Designing a minibinder against a DUF4315 family protein

The target is a DUF4315 family protein from Oscillospiraceae.

Target sequence: MSERIESLNRAVERDEQKIQKLQETIKARKEKIRELENAEILSSLNSLSAQGVPVKEIIAAIGSKDADTLMELVAGNEPPSGSGTGSAFQTIKEDMENG

Starting binder sequence: DEEEEDEEEEEELYREALRQLLPMIESYLFFKKLVKAAGGSMSSSTRRAMRRYFKSQIKEMFELVDEEARRRRRRRRRRRAR

In silico complex, binder last:
């Protein structure tokens, strides 16, 4: 009777040790995945920066989910300036089309 | 703790958006370089169509990120309510 209980207790302990080892392995793999993801992001940012792309503004536009600003930055337009004087004609056109 | 979990999830989704969008941006710029190097230029209508297409892909990515963020918040609320 007690030998069977002791044997089951040892089996439980072995299974707990396997779970702990697997948890450590999962943690290490998640850390490696994050390192590789960071490397991919940095590689793309370095490539864009080397082409003269305004990467800081692109990162900000992605963070704010601003597709219009992002497309302007990518298309080679300069970041929007604060002067709005030249846009009055453009505003009239958009009102007619977006009705 | 809930704010910290939400912040971690948002950072994860933001990082995933970067991983998807940055290569798309590289591809778009590569196409622009190819056209320029070939000595030709796209017509105005073709350039506008390409810009519209890439812009729509960017918007779709943002919508997917927002949808996934809503799914994760709903799962967390169900766990807490149960």
């Amino acid at each position: 009777m007690s030998e069977r209980i002791e044997s089951l207790n040892r089996a439980v302990e072995r299974d707990e040790q396997k779970i702990q080892k697997l948890q450590e392995t999962i943690k290490a793999r998640k850390e490696k995945i994050r390192e590789l993801e960071n490397a991919e992001i940095l590689s793309s940012l370095n490539s864009l920066s080397a082409q003269g792309v305004p990467v800081k503004e692109i990162i900000a536009a992605i963070g704010s989910k601003d597709a219009d600003t992002l497309m302007e930055l990518v298309a080679g337009n300069e970041p929007p300036s604060g002067s709005g004087t030249g846009s009055a004609f453009q505003t009239i056109k958009e009102d007619m089309e977006n009705g | 703790d809930e704010e910290e979990e939400d912040e971690e999830e948002e950072e994860e989704l933001y990082r995933e958006a970067l991983r998807q969008l940055l290569p798309m941006i590289e591809s778009y710029l590569f196409f622009k370089k190819l056209v320029k190097a070939a000595g030709g230029s796209m017509s105005s209508s073709t350039r506008r169509a390409m810009r519209r297409y890439f812009k729509s892909q960017i918007k779709e990515m943002f919508e997917l990120v927002d949808e996934e963020a809503r799914r994760r918040r709903r799962r967390r609320r169900r766990r807490r309510a149960r």

All structures here are computed, and the effect of each swap is inferred from those predictions rather than measured.

1. L18M+P23R is expected to hurt badly compared with the starting binder, which remains the parent sequence. On the binder's first helix, Leu18 rests against the target's hydrophobic Ile41 and Ile62, while Pro23 only grazes target Ser44. The new design has no reliable placement on the target, so its contacts cannot show which swap is responsible.

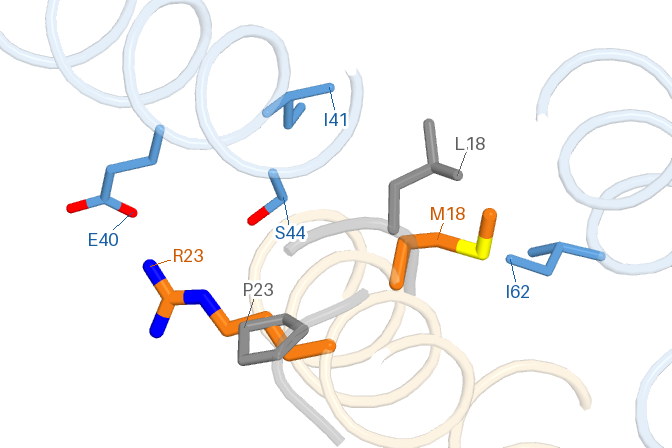
L18M+P23R laid onto the parent pose, with old side chains gray, new ones orange, and target Glu40, Ile41, Ser44 and Ile62 blue. Throughout, dashed lines are the polar contacts of just the one model drawn; the discussion ignores those that don't recur across predictions.

2. R19I+P23R is also expected to hurt a great deal. Binder Ile19 keeps the old arginine's contacts with target Glu37 and Ile41, and binder Arg23 takes over its salt bridge to target Glu40. Farther away, binder Tyr14 lets go of target Ile59, Ile62 and Gly63. The local exchange looks reasonable, and the contacts give no clear cause for the drop.

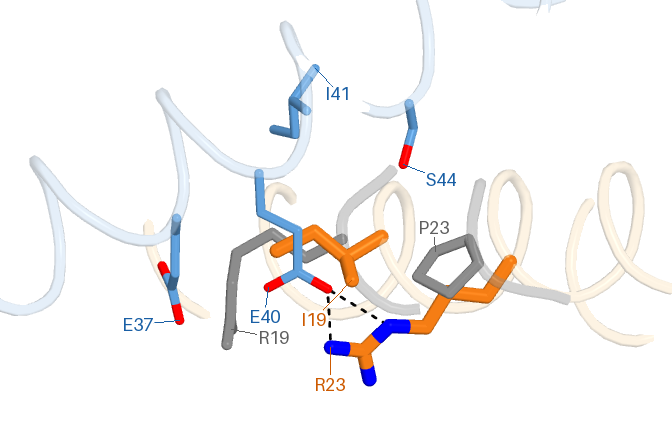
R19I+P23R beside target Glu37, Glu40, Ile41 and Ser44.

3. With P23R+K55L, the expected harm is again large. Lys55, on the binder's second helix, lies against target Met71 and forms a salt bridge with target Asp68. Leucine keeps a hydrocarbon surface but cannot pair with an acid. That may matter, but binder Pro23 changes too, and no dependable complex emerges.

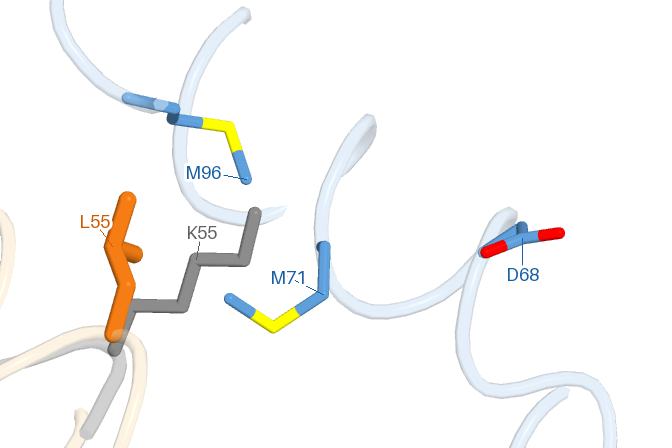
K55L with target Asp68, Met71 and Met96.

4. R51D+K55P is expected to hurt. Binder Arg51 reaches target Met71, whereas the short aspartate finds no lasting partner. Binder Pro55 still touches that methionine but gives up the bridge to target Asp68, and binder Phe54 loses its own contact with the methionine. Thinner packing, the missing charge pair and proline's strain on a helix could all contribute.

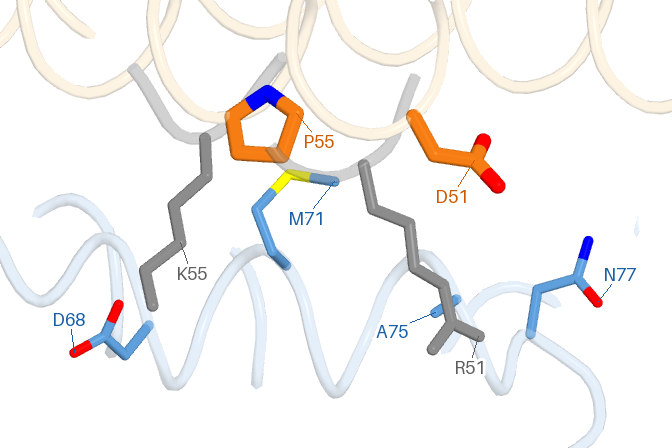
R51D+K55P near target Asp68, Met71, Ala75 and Asn77.

5. At the same positions, R51M+K55E is likewise expected to hurt. Binder Met51 fits against target Met71 and Ala75, but binder Glu55 puts a negative charge beside target Asp68, replacing attraction with likely repulsion. Binder Lys32 also loses its hydrogen bond to the backbone of target Ala75. These costs plausibly outweigh the added packing.

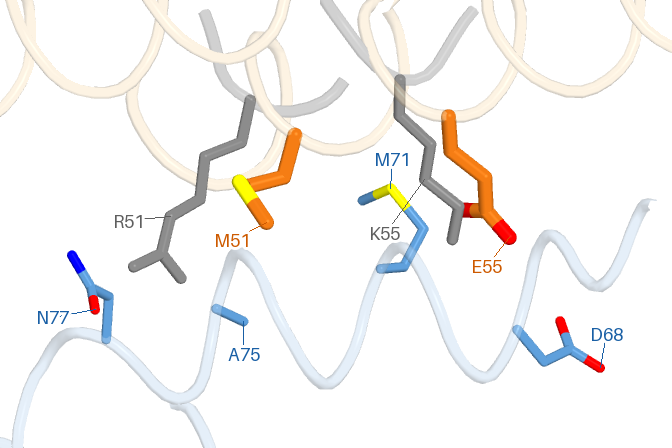
R51M+K55E near target Asp68, Met71, Ala75 and Asn77.

6. Severe harm is expected from Y28Q+K55N. The ring of Tyr28, on the binder's first helix, covers target Met71 and Val74. Glutamine offers that hydrophobic patch less surface, and a neutral asparagine at binder position 55 cannot form a salt bridge. Either could be costly, though the design's placement is too uncertain to tell.

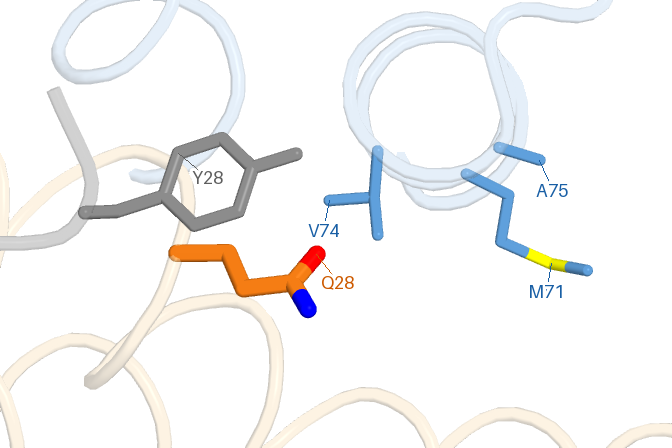
Y28Q with target Met71, Val74 and Ala75.

7. Y14I+L22V, both on the first helix, is expected to hurt sharply. Binder Tyr14 touches target Ile62 and Gly63 and hydrogen bonds to the backbone of target Ile59, while binder Leu22 meets target Ser44 and Leu45. Isoleucine lacks tyrosine's hydroxyl, and valine is shorter than leucine and less suited to a helix. Without a trustworthy pose, these remain possible causes only.

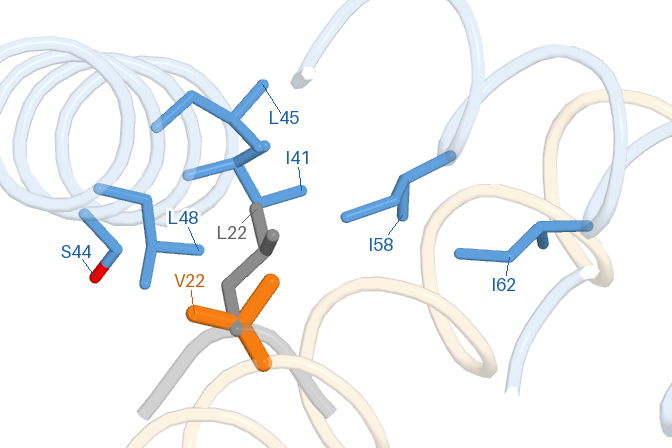
L22V among target Ile41, Ser44, Leu45 and Leu48.

8. P23R+I58F is expected to help, and this design becomes the parent sequence. On the second helix, binder Ile58 touches target Ala67 and Leu70; the larger phenylalanine spans target Leu70 and Met71, a nonpolar surface that should suit a ring. Binder Arg23 only brushes target Glu40, although removing proline may steady the first helix. Binder Leu22 gains target Ile41, and binder Tyr28 gains target Ala75. Neither swap is tested alone, so the credit belongs to the pair. Binder Tyr14 loses the same contacts as in design 2, suggesting they are dispensable.

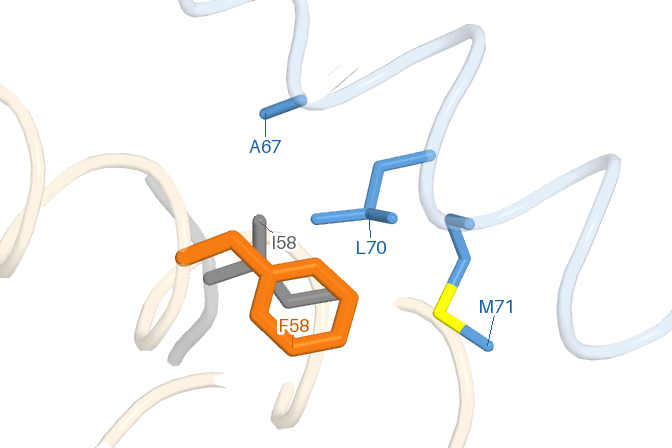
I58F beside target Ala67, Leu70 and Met71.

9. Against the new parent sequence, R19Q+L21A is expected to hurt. Binder Gln19 trades a salt bridge with target Glu40 for a hydrogen bond and no longer lies against target Glu37. Binder Ala21 still meets target Ile62, but with much less side chain than leucine. Reduced coverage by the first helix is a plausible cause.

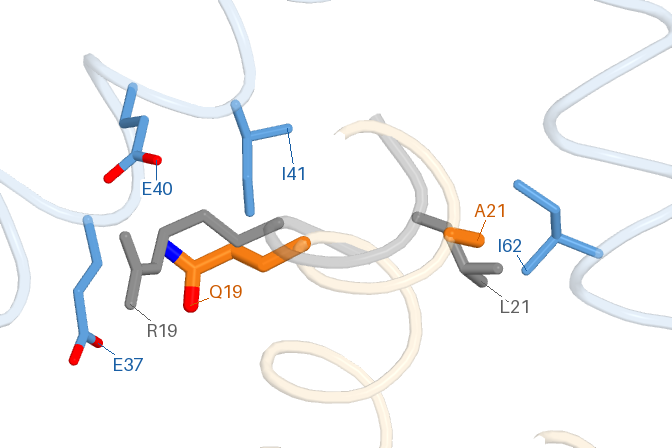
R19Q+L21A with target Glu37, Glu40, Ile41 and Ile62.

10. The expected damage from E16V+I25K is large. Replacing binder Glu16 removes a like charge near target Glu37, but binder Ile25 sits against target Leu48 and Val74, where lysine would bring a charge into hydrophobic surroundings. That is the likelier problem, although no credible complex is available to confirm it.

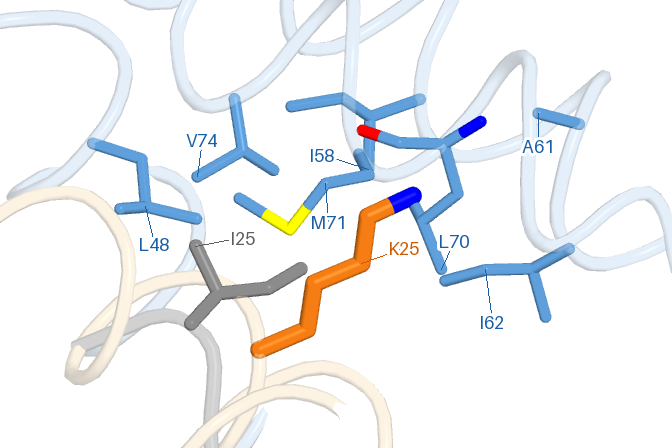
I25K laid onto the parent pose, among target Leu48, Ile62, Leu70 and Val74.

11. E26R+F62Y is expected to hurt greatly. Binder Arg26 keeps glutamate's hydrogen bond to target Ser44 and adds contact with target Leu48. On the second helix, binder Phe62 meets target Ile62, Lys65 and Ala67, and tyrosine loses the isoleucine. Its hydroxyl may fit poorly there, but the charge reversal at binder position 26 could also matter, as could a lost hydrogen bond between binder Tyr28 and target Glu78.

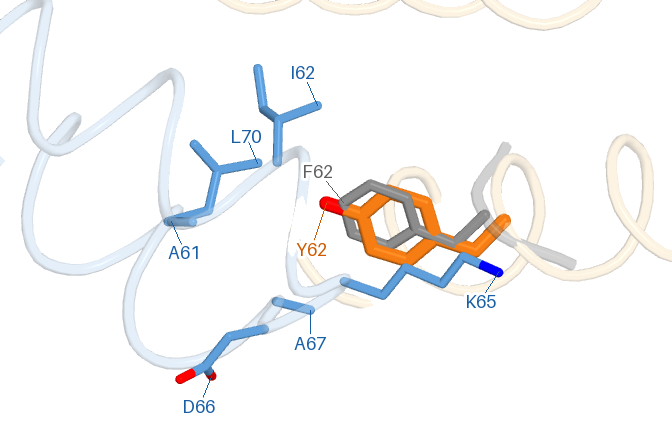
F62Y beside target Ile62, Lys65 and Ala67.

12. Heavy harm is expected from F58E+K59D. Binder Phe58 covers target Leu70 and Met71, and binder Lys59 leans on target Ala67. The design cannot be placed with confidence. In the parent arrangement, two acids would face a largely nonpolar patch near target Asp68, probably a poor match in both polarity and charge.

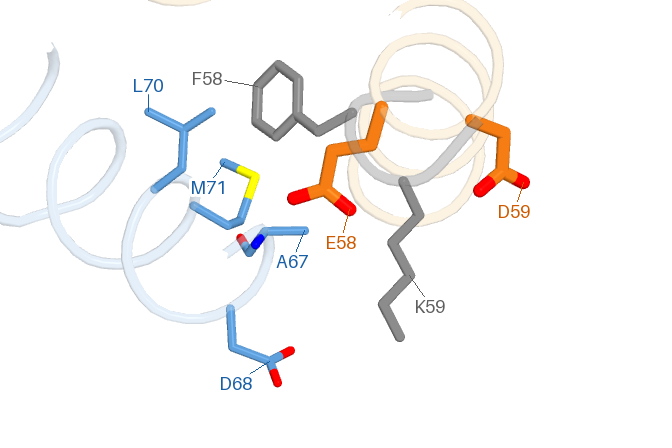
F58E+K59D laid onto the parent pose, with target Ala67, Asp68, Leu70 and Met71.

13. R15Q+F62Y is expected to hurt severely. Binder Arg15 lies along target Arg34, pairs with target Glu37 and hydrogen bonds to target Asn38; glutamine cannot keep the charge pair. No reliable pose results. A second large drop with tyrosine at binder position 62 casts suspicion on that swap without isolating it.

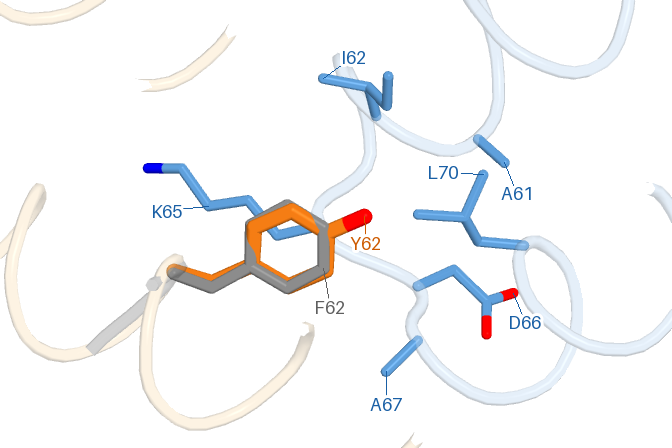
F62Y laid onto the parent pose, near target Ile62, Lys65 and Ala67.

14. R19I+K32M is expected to help, and both swaps join the parent sequence. Binder Ile19 gives up a salt bridge but stays against target Glu37, Glu40 and Ile41. Binder Lys32, which in the parent bonds to target Asn77 and Glu78, becomes a methionine lying along the target's loop at Glu78 and Pro79. Binder Leu18 gains target Ile62, and binder Glu26 gains target Leu48, so broader packing may repay the lost polar bonds. R19I+P23R fares badly in design 2 yet is present here alongside I58F and K32M, so its effect appears to depend on context.

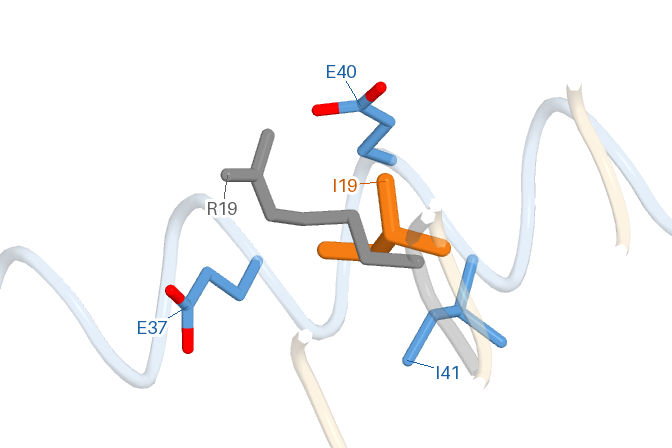
R19I with target Glu37, Glu40 and Ile41.

15. L18M+I25A is expected to make little difference and is not carried forward. Binder Met18 keeps target Ile41 and Ile62 but loses target Ile59, and binder Ala25 hardly reaches target Leu48 and Val74. New contacts from binder Leu29 to target Gln51 and from binder Met32 to target Ala75 may compensate. Beside design 10, this suggests that binder position 25 accepts a small side chain more readily than a charged one.

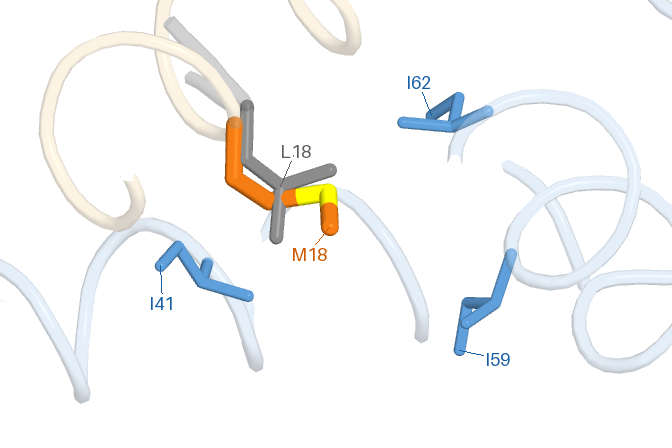
L18M among target Ile41, Ile59 and Ile62.

16. K59Y+F62H is expected to hurt badly. Binder Tyr59 touches target Ala67 as lysine does. Binder His62 gains a hydrogen bond to the backbone of target Ile62 but loses target Ala67, while binder Tyr28 and Phe58 both come away from target Met71. A more polar ring at binder position 62 may unsettle the hydrophobic core, though the other swap could share the blame.

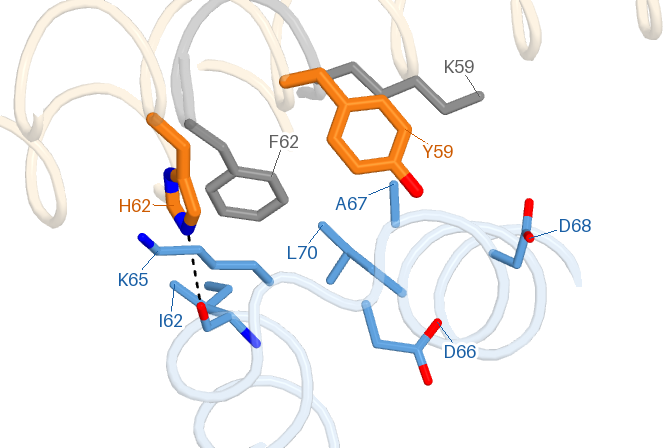
K59Y+F62H near target Ile62, Lys65, Ala67 and Asp68.

17. No real change is expected from S44R+F54T, and the parent sequence stays. Neither serine nor arginine at binder position 44 holds a contact with the target. Binder Phe54 only skims target Met71, and threonine settles against the same residue. Both second-helix positions appear peripheral.

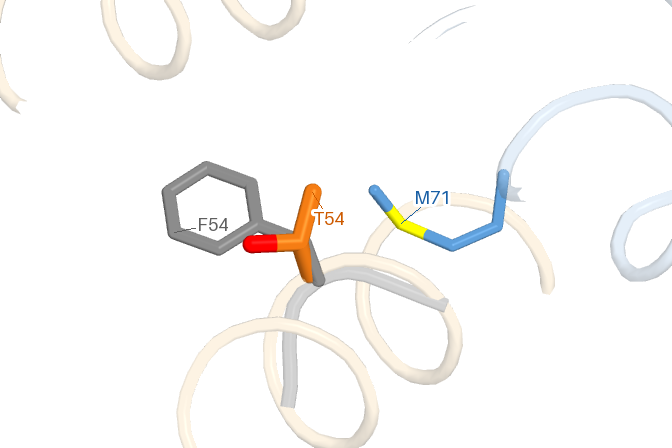
F54T beside target Met71.

18. R47L+R51E is expected to hurt. On the second helix, binder Arg47 and Arg51 both form salt bridges with target Glu78. The swaps remove both bridges: binder Leu47 has no stable partner, and binder Glu51 keeps target Met71 but loses target Ala75. Binder Leu18, Leu22 and Ile25 also shed some hydrophobic contacts as others form. Losing positive charge near this acidic loop residue is a likely contributor.

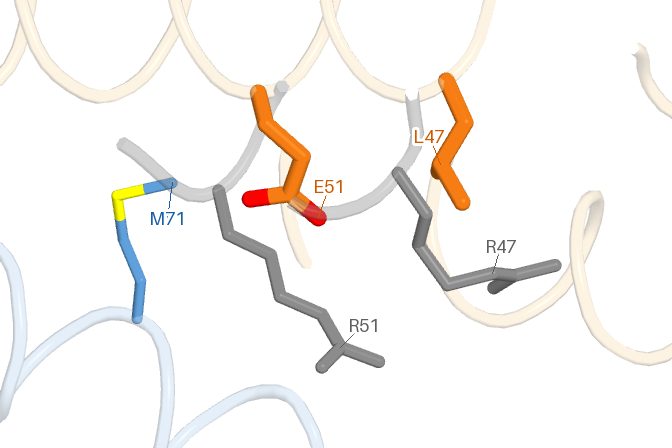
R47L+R51E near target Met71, with the parent binder laid onto the new pose.

19. L21I+K36S is expected neither to help nor to hurt, and is not kept. Binder Ile21 preserves leucine's hydrophobic contact with target Ile62, and binder Ser36 touches target Pro79 as lysine does. The unchanged partners fit the unchanged outcome.

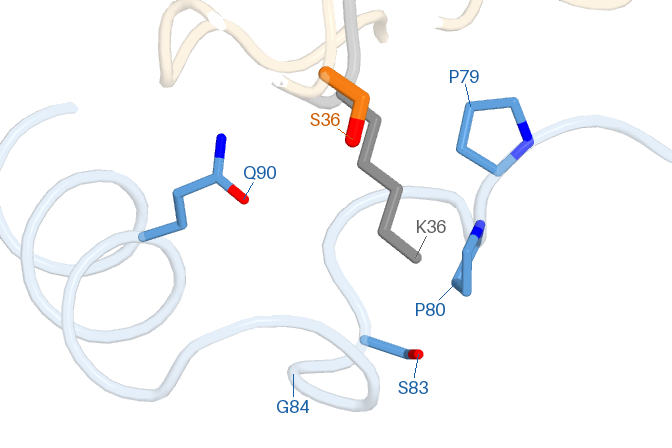
K36S with target Pro79, Pro80, Ser83 and Gly84.

The best overall is design 14, which carries R19I+P23R+K32M+I58F. It is predicted to be far better than the starting binder, and its interface is modelled with confidence.

Final binder sequence: DEEEEDEEEEEELYREALIQLLRMIESYLFFMKLVKAAGGSMSSSTRRAMRRYFKSQFKEMFELVDEEARRRRRRRRRRRAR

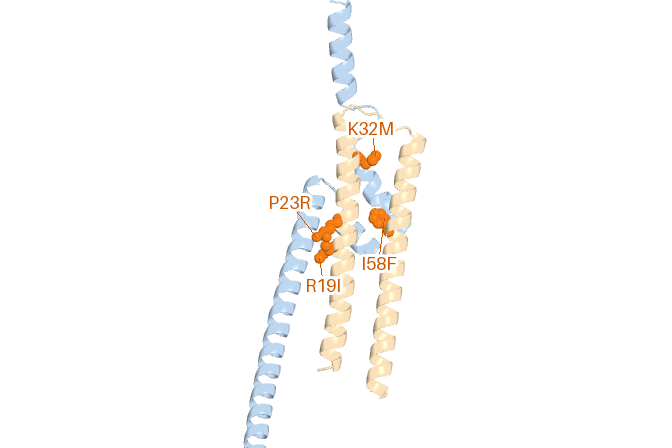
The final complex, with the target pale blue, the binder pale orange, and the side chains of R19I+P23R+K32M+I58F as orange spheres.

The predictions favor a broad hydrophobic face built from two helices. On the first, binder Leu18, Ile19, Leu21, Leu22 and Ile25 cover target Ile41, Leu45, Leu48, Ile59 and Ile62. Binder Tyr28, Leu29 and Met32 extend that face over target Met71, Val74 and the loop at Pro79. On the second helix, phenylalanine is favored at binder position 58, against target Leu70 and Met71, and at binder position 62, against target Ile62, Lys65 and Ala67.

Around this core, the predictions favor positive side chains facing the target's acids: binder Arg15 with target Glu37, binder Arg23 with target Glu40, binder Lys55 with target Asp68, and binder Arg47 and Arg51 with target Glu78. Binder positions 36, 44 and 54 appear tolerant, as do similar hydrophobic residues at 18 and 21 and alanine at 25.

The predictions weigh against a charge at binder position 25 or 58, a more polar ring at 62, an acid at 51, and the loss of binder Lys55. Every design changes two residues, so each of these single-position preferences remains an inference.